# Mutating a helical minibinder against a Peptostreptococcus cation transporter

The starting design was a 63-residue minibinder that laid two helices against a cation transporter from Peptostreptococcus, possibly just one domain of that protein.

Target sequence: MLNIKASFLKLLFKFEVVSDLPGRLRLKVNNYKRLPKESIEYQNYGIEAIKKLDGIKNVNFNFVIGTILIEYDKAKVDSKRIINWLELIKRLAVENERLINELSEKSEEEAREIVFKILDINLANIK

Starting binder: NKKKEKRKFRRLLFFISKLVRNSRKAYNLADKLGFSEKEKKKIVEKVIDKEFAEFSYLMKLEQ

Computed backbone of the complex, before any changes:
């Protein structure tokens, strides 16, 4: 049976390529206006997660227009790998509800360590 | 600052868990009741908007 429920959240906040230049990738997030303005207070967790991928130099979220600007070392990573990493991060958040629920019962520091360990493990799974 | 950052990450995790869980519950219930795909998507979007509104409100109370 297809798991449409997890797929809907991924489809709702879809990444679309706006610009793809060597060392500079810009993505648009569909339906970004559904996010409350207070989401900006959480951006550092997203930036930290994205930067786990070796070669990322800078990550900028623009919450007014709903874009993610990623500057990267083209000798270490390409835009396709970056996009795949972003899709994997999104998938982990929506497909691991049970794990995330269990982590919400732990201390903030314990939960953060486990989340970032999971990210490290999954870095080996992207092309 | 440490106290605020400690609550911030835990609050984010709780919100994500609740968002995913309630979105799935809403879709599954609408599916069982025979709603069209268009109607199911609209119902789930309303649930998501409600969860974001609640999260935004809780963030403001943090002050």
């Amino acid at each position: 049976m297809l798991n449409i429920k997890a797929s809907f959240l991924k489809l709702l906040f879809k990444f679309e390529v706006v610009s793809d230049l060597p060392g500079r990738l810009r993505l648009k997030v569909n339906n970004y206006k559904r996010l409350p303005k207070e989401s900006i207070e959480y951006q550092n967790y997203g930036i930290e997660a994205i930067k786990k991928l070796d070669g990322i130099k800078n990550v900028n979220f623009n919450f007014v227009i709903g874009t993610i600007l990623i500057e990267y070392d083209k000798a270490k990573v390409d835009s396709k790998r970056i996009i795949n990493w972003l899709e994997l991060i999104k998938r982990l958040a929506v497909e691991n509800e049970r794990l995330i629920n269990e982590l919400s019962e732990k201390s903030e520091e314990e939960a953060r360590e486990i989340v970032f360990k999971i990210l490290d493990i999954n870095l080996a799974n992207i092309k | 600052n440490k106290k605020k950052e400690k609550r911030k990450f835990r609050r984010l995790l709780f919100f994500i868990s609740k968002l995913v869980r309630n979105s799935r519950k809403a879709y599954n219930l609408a599916d069982k009741l025979g709603f069209s795909e268009k109607e199911k998507k609209k119902i789930v979007e309303k649930v998501i908007d409600k969860e974001f509104a609640e999260f935004s409100y809780l963030m403001k109370l943090e002050q």

The binder's first helix ran along target residues E97 to E108, with L13, I16 and V20 providing nonpolar contacts, and also reached target E41 and Y42. Its second helix covered target F8, F13 and the loop from R34 to P36, with binder E45 and D49 both forming salt bridges to R34.

All structures and binding outcomes here were computed, and none was measured. Each round was compared with the incumbent, the best design up to that point.

## Round 1: S17D and V44L

Together, S17D and V44L were predicted to impair binding severely. The variant had no reliable docked arrangement. Binder S17, in the first helix, had rested against target I100 and N101, while V44, in the second, touched target F8. An aspartate may have been unwelcome beside nonpolar I100 and acidic E97, or leucine too bulky, but the two effects could not be separated.

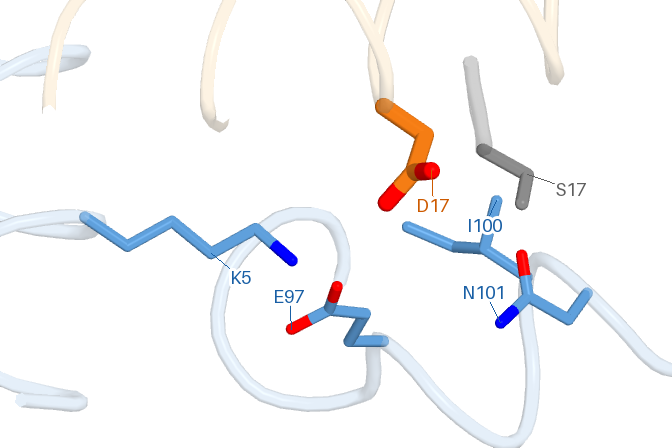
S17D is shown near target E97, I100 and N101, with the old side chain gray, the new one orange and target residues blue. Throughout, dashed lines are the polar contacts of just the one model drawn; the text goes by what most predictions agree on, which may be fewer bonds.

## Round 2: R10Y, F14L and M59Q

With R10Y, F14L and M59Q, predicted binding was greatly reduced. No convincing complex emerged. Binder R10 had hydrogen-bonded to the backbone of target S104 and touched E105, F14 had only grazed S104, and M59 had lain against target E38 and Y42. Losing a positive charge near acidic residues was one plausible cause among several.

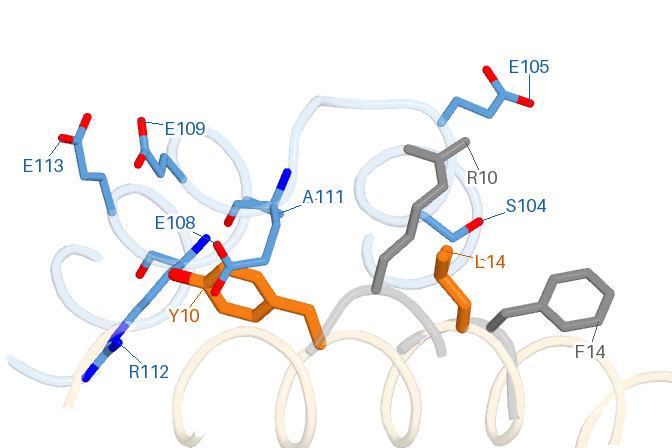
R10Y and F14L are overlaid on the incumbent's pose near target S104, E105 and E108.

## Round 3: L13K and R21E

The pair L13K and R21E was predicted to be highly damaging. Its placement on the target was uncertain. Binder L13 had nestled against target L103 and S104, and R21 against target E97. One mutation put a charge into a largely nonpolar contact and the other set acid beside acid, so either could have been responsible.

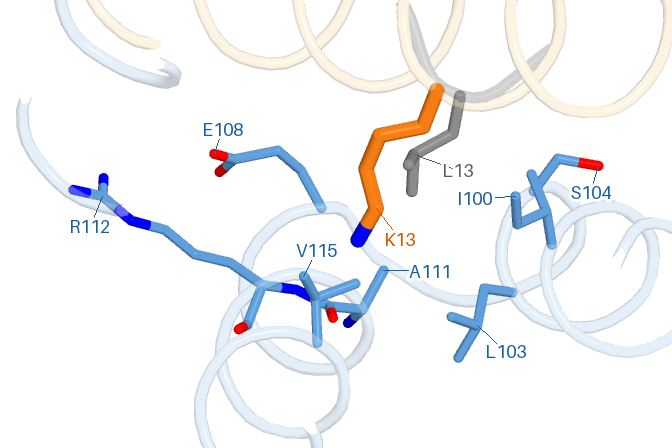
L13K is superimposed on the incumbent's pose beside target I100, L103 and S104.

## Round 4: R21E and I48R

The modelled interface deteriorated sharply with R21E and I48R. No dependable pose remained. Besides reversing the charge next to target E97, this variant replaced binder I48, which had sat among target F8, L9 and L12. Arginine seemed a poor match for that hydrophobic patch, especially near target R34, though it was not tested alone.

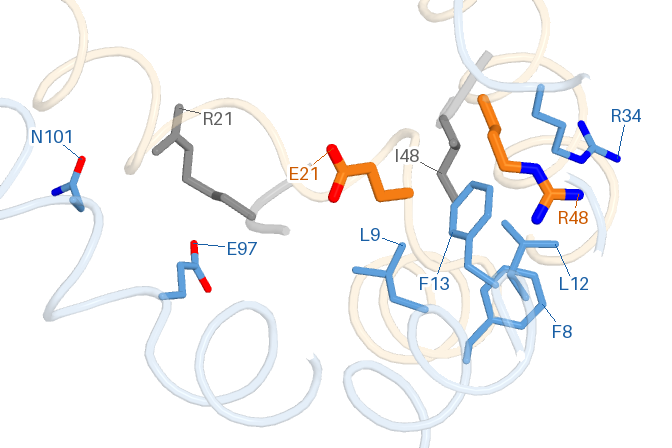
R21E and I48R are placed on the incumbent's pose with target F8, L9, L12, R34 and E97.

## Round 5: R10E

On its own, R10E was predicted to weaken binding greatly. The binder could no longer be docked with confidence. A glutamate side chain could not replace arginine's hydrogen bond to the backbone of target S104, and it brought negative charge toward target E105 and E108. Repulsion from this acidic stretch was a likely explanation.

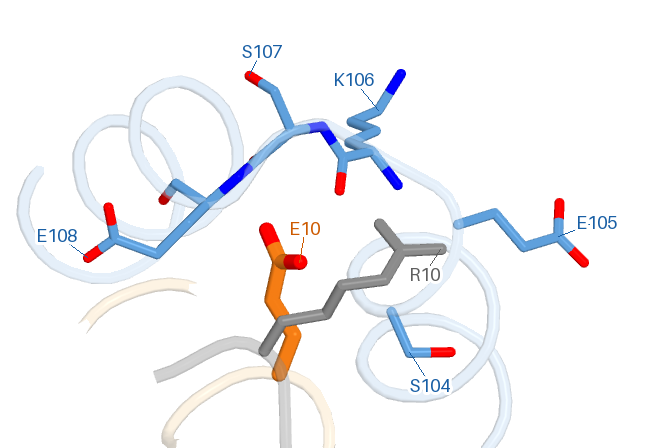
R10E is laid over the incumbent's pose next to target S104, E105 and E108.

## Round 6: F9M and R24Q

Predicted binding fell steeply when F9M was combined with R24Q. The variant found no trustworthy position. Binder F9 had fitted among target Y45, E108, A111 and R112, while R24 had touched target K5 and formed a salt bridge with E97. Both the aromatic ring and the charge were removed, leaving their shares of the loss unknown.

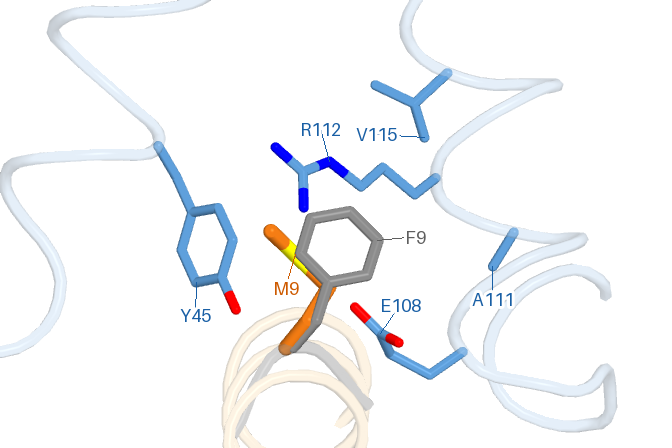
F9M is overlaid on the incumbent's pose among target Y45, E108, A111 and R112.

## Round 7: R24M

R24M was predicted to improve binding substantially, and it became the incumbent. Position 24, in the first helix, gave up its contact with target K5 and its salt bridge to E97, and the methionine settled against target F8. Elsewhere, binder F9 and R10 gained backbone hydrogen bonds to target E108, and F9 reached target F116. Binder K41 and E45 left F8, and R10 left target E105.

The salt bridge was evidently dispensable in the model. A flexible nonpolar side chain probably suited the F8 ring better than a charge near K5 did, and the distant changes suggested that the binder had shifted its seating.

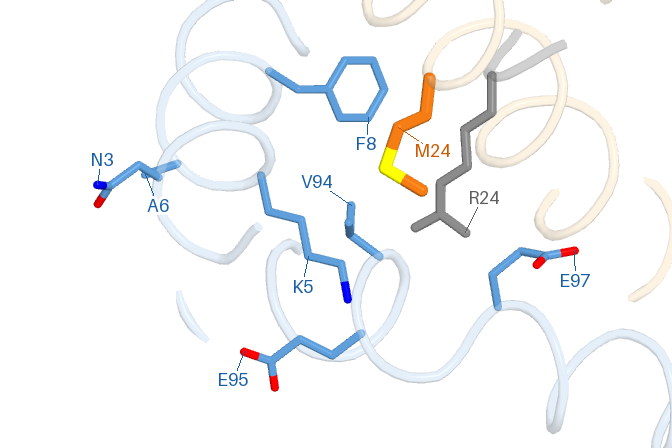
R24M is shown with target K5, F8, V94 and E97.

## Round 8: K8M

K8M was predicted to be very damaging. No well-defined complex was obtained. Binder K8, early in the first helix, had hydrogen-bonded to the backbone of target E41 and leaned on E41, Y42 and Y45. Methionine kept a similar length but lacked both the donor group and the positive charge, which probably mattered beside a glutamate.

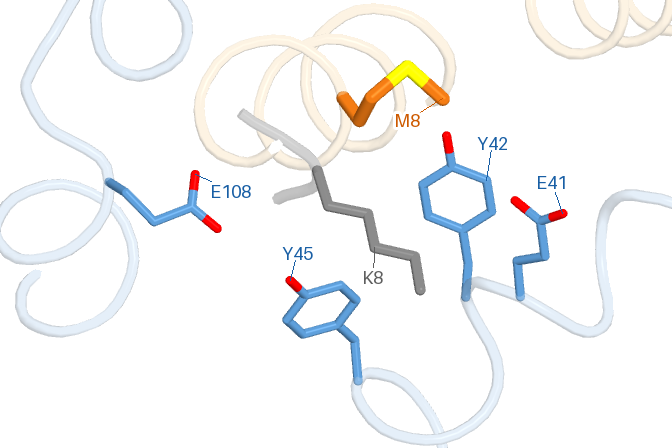
K8M is superimposed on the incumbent's pose near target E41, Y42 and Y45.

## Round 9: D49E

With D49E, the modelled interface deteriorated drastically. The pose became unreliable. Binder D49, in the second helix, had formed a salt bridge with target R34. Glutamate preserved the charge and added only a methylene group. The bridge may have needed the shorter reach, but the contacts did not explain so large a loss.

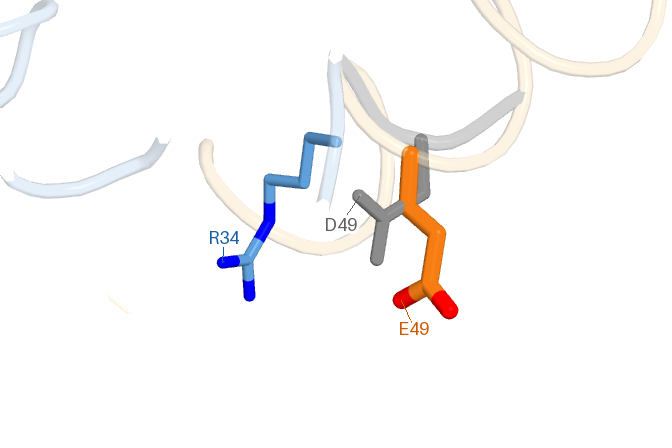
D49E is placed on the incumbent's pose opposite target R34.

## Round 10: R11L, Y27F and M59I

The combination of R11L, Y27F and M59I was predicted to be advantageous, and all three were carried forward. Each position kept its partners. Binder residue 11 still only brushed target Y42, residue 27 lay against target I4, S7, F8 and L11, and residue 59 touched target E38 and Y42. Binder K60 gained a salt bridge to E38.

Removing the tyrosine hydroxyl may have suited the mostly hydrophobic patch around residue 27, but no single mutation could be credited.

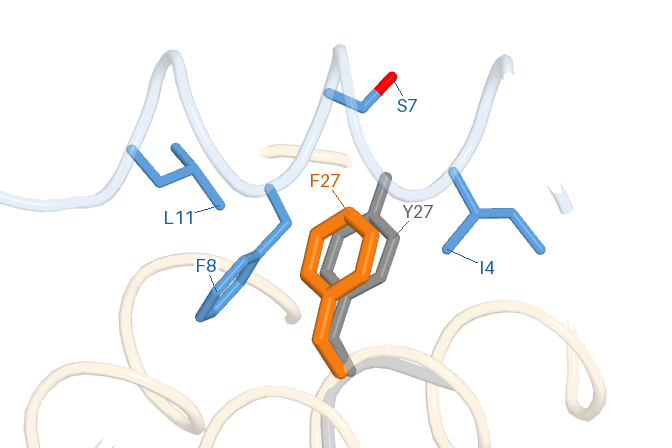
Y27F is shown against target I4, S7, F8 and L11.

## Round 11: R21K and F52I

R21K with F52I greatly reduced predicted binding. Binder R21 had formed a salt bridge with target E97, which the lysine scarcely reached. Isoleucine at binder position 52 kept contact with target R34, L35 and P36 but lost F13. Binder K8 traded its hydrogen bond to the backbone of target E41 for a salt bridge, both K8 and F9 lost interactions with target Y45, and binder S17 gained a hydrogen bond to the E97 backbone. Shorter reach at either mutated site could have contributed.

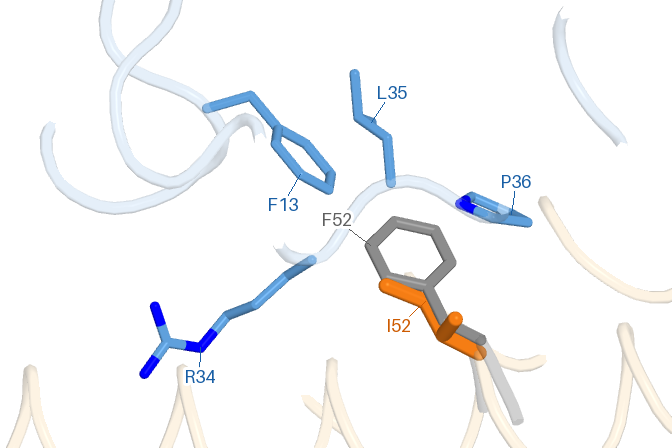
F52I is shown beside target F13, R34, L35 and P36.

## Round 12: I48V and F55R

I48V and F55R together were predicted to impair binding heavily. No credible binding mode was found. In the incumbent, binder I48 touched target F13 and R34, and F55 rested on target Y42. Valine shrank one nonpolar contact and arginine replaced an aromatic one with a charge, so both were plausible culprits.

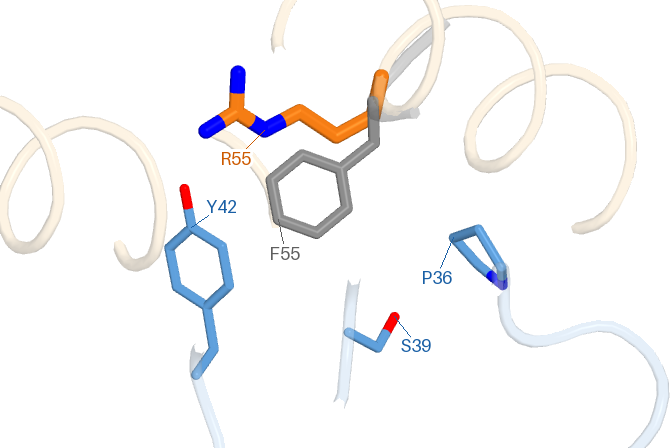
F55R is laid over the incumbent's pose near target P36, S39 and Y42.

## Round 13: L13Y, E45M and K60M

Predicted binding was far weaker with L13Y, E45M and K60M. The docking was again uncertain. Binder L13 had been enclosed by target I100, L103, S104 and V115, where tyrosine may have been too large. The methionines also removed the salt bridges from binder E45 to target R34 and from binder K60 to target E38, so the cause remained ambiguous.

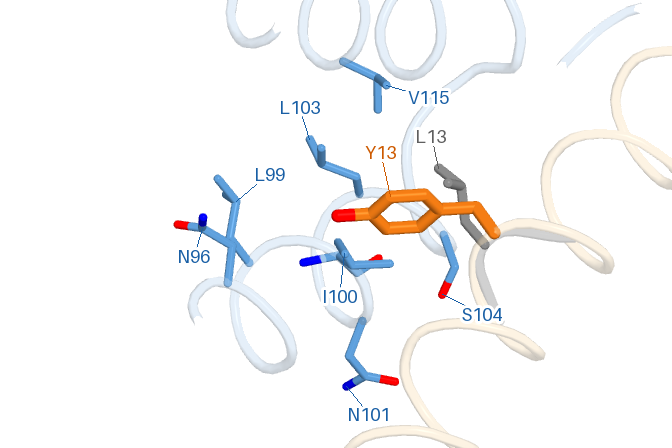
L13Y is overlaid on the incumbent's pose among target I100, L103, S104 and V115.

## Round 14: I48M

I48M left predicted binding essentially unchanged, and the incumbent stayed. Methionine kept the contact with target F13 but lost that with R34, and binder D49 also lay less closely against R34. The site appeared to accept another hydrophobic side chain of similar size.

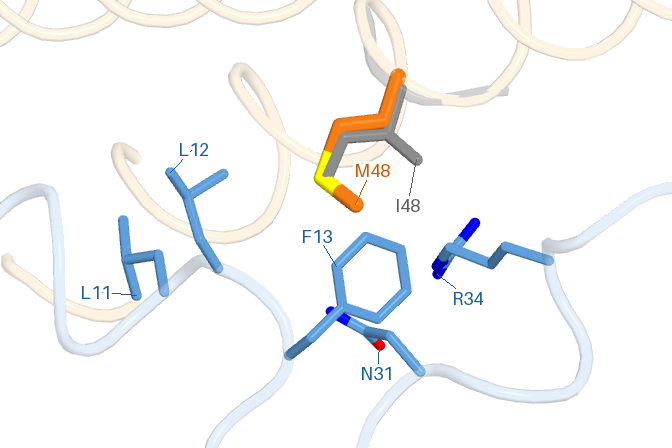
I48M is shown near target F13, N31 and R34.

## Round 15: I48M and F52M

The modelled interface improved with I48M and F52M, and this variant became the incumbent. Binder M48 now touched target N31 as well as F13 and R34, while M52 stayed on target R34, L35 and P36 but left F13. Binder E5 gained a backbone hydrogen bond to target Y42. Binder K8 moved from target Y42 and Y45 toward E38, exchanging its hydrogen bond to the E41 backbone for a salt bridge.

Since I48M alone had been neutral, F52M made the difference, at least alongside M48. Two flexible side chains may have fitted the loop better. Isoleucine had touched the same residues from position 52 in round 11, so those contacts alone did not explain the gain.

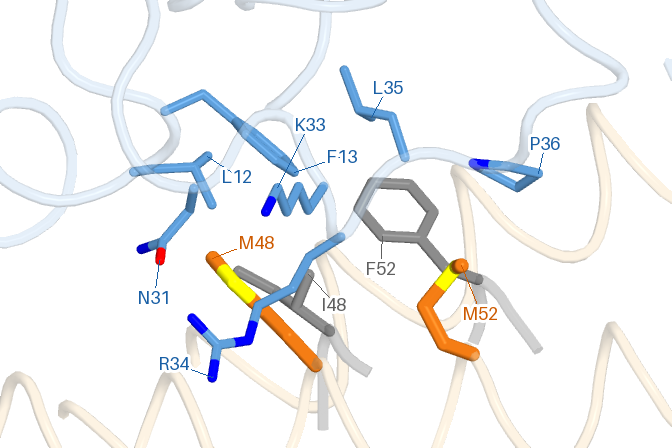
F52M and I48M are shown with target F13, N31, R34, L35 and P36.

## Round 16: R10K

R10K was predicted to be tolerated, with no clear gain, and was not kept. Lysine preserved the contact with target S104 and added a salt bridge to E105. Taken with R10E, this suggested that charge mattered more here than the choice of basic residue.

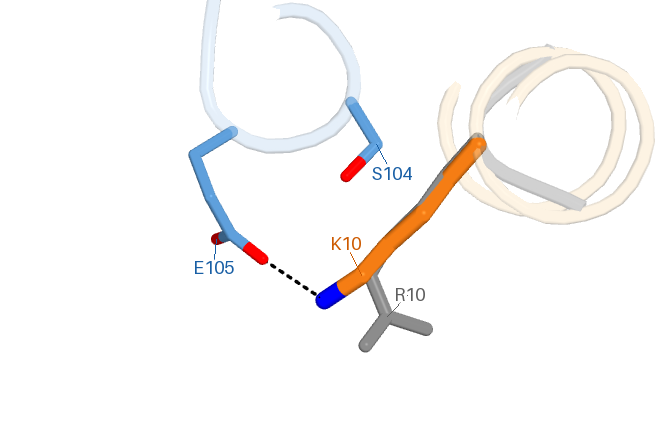
R10K is shown next to target S104 and E105.

## The final design and what the target favored

The best design came from round 15 and carried R11L, M24 in place of R24, Y27F, I48M, F52M and M59I. Its interface was confidently modelled, and its predicted binding was far better than that of the start.

Final binder: NKKKEKRKFRLLLFFISKLVRNSMKAFNLADKLGFSEKEKKKIVEKVMDKEMAEFSYLIKLEQ

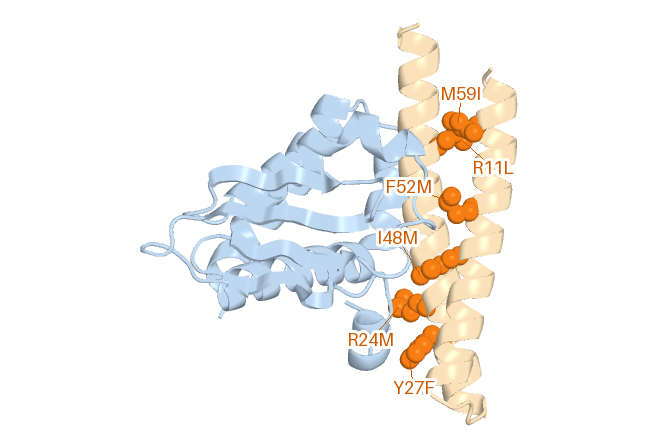
The final complex shows the target in pale blue and the binder in pale orange, with side chains that differ from the start as orange spheres.

The predictions favored nonpolar side chains over the target's hydrophobic patches. The clearest case was methionine at binder position 24 against target F8, with F27 alongside. Methionines at binder 48 and 52 suited target F13 and the R34 to P36 loop. Binder F9, L13 and F55 also carried nonpolar contacts, and every variant that replaced them fared poorly, though always with other mutations present.

Around these patches, the predictions favored complementary charges: lysine at binder 8 by target E41, arginine or lysine at 10 near target E105, and aspartate at 49 opposite target R34. Binder R21 by target E97 and E45 by target R34 fitted the same pattern on less direct evidence. The clearest changes to avoid were an acid at binder 10, methionine at 8 and even the conservative glutamate at 49.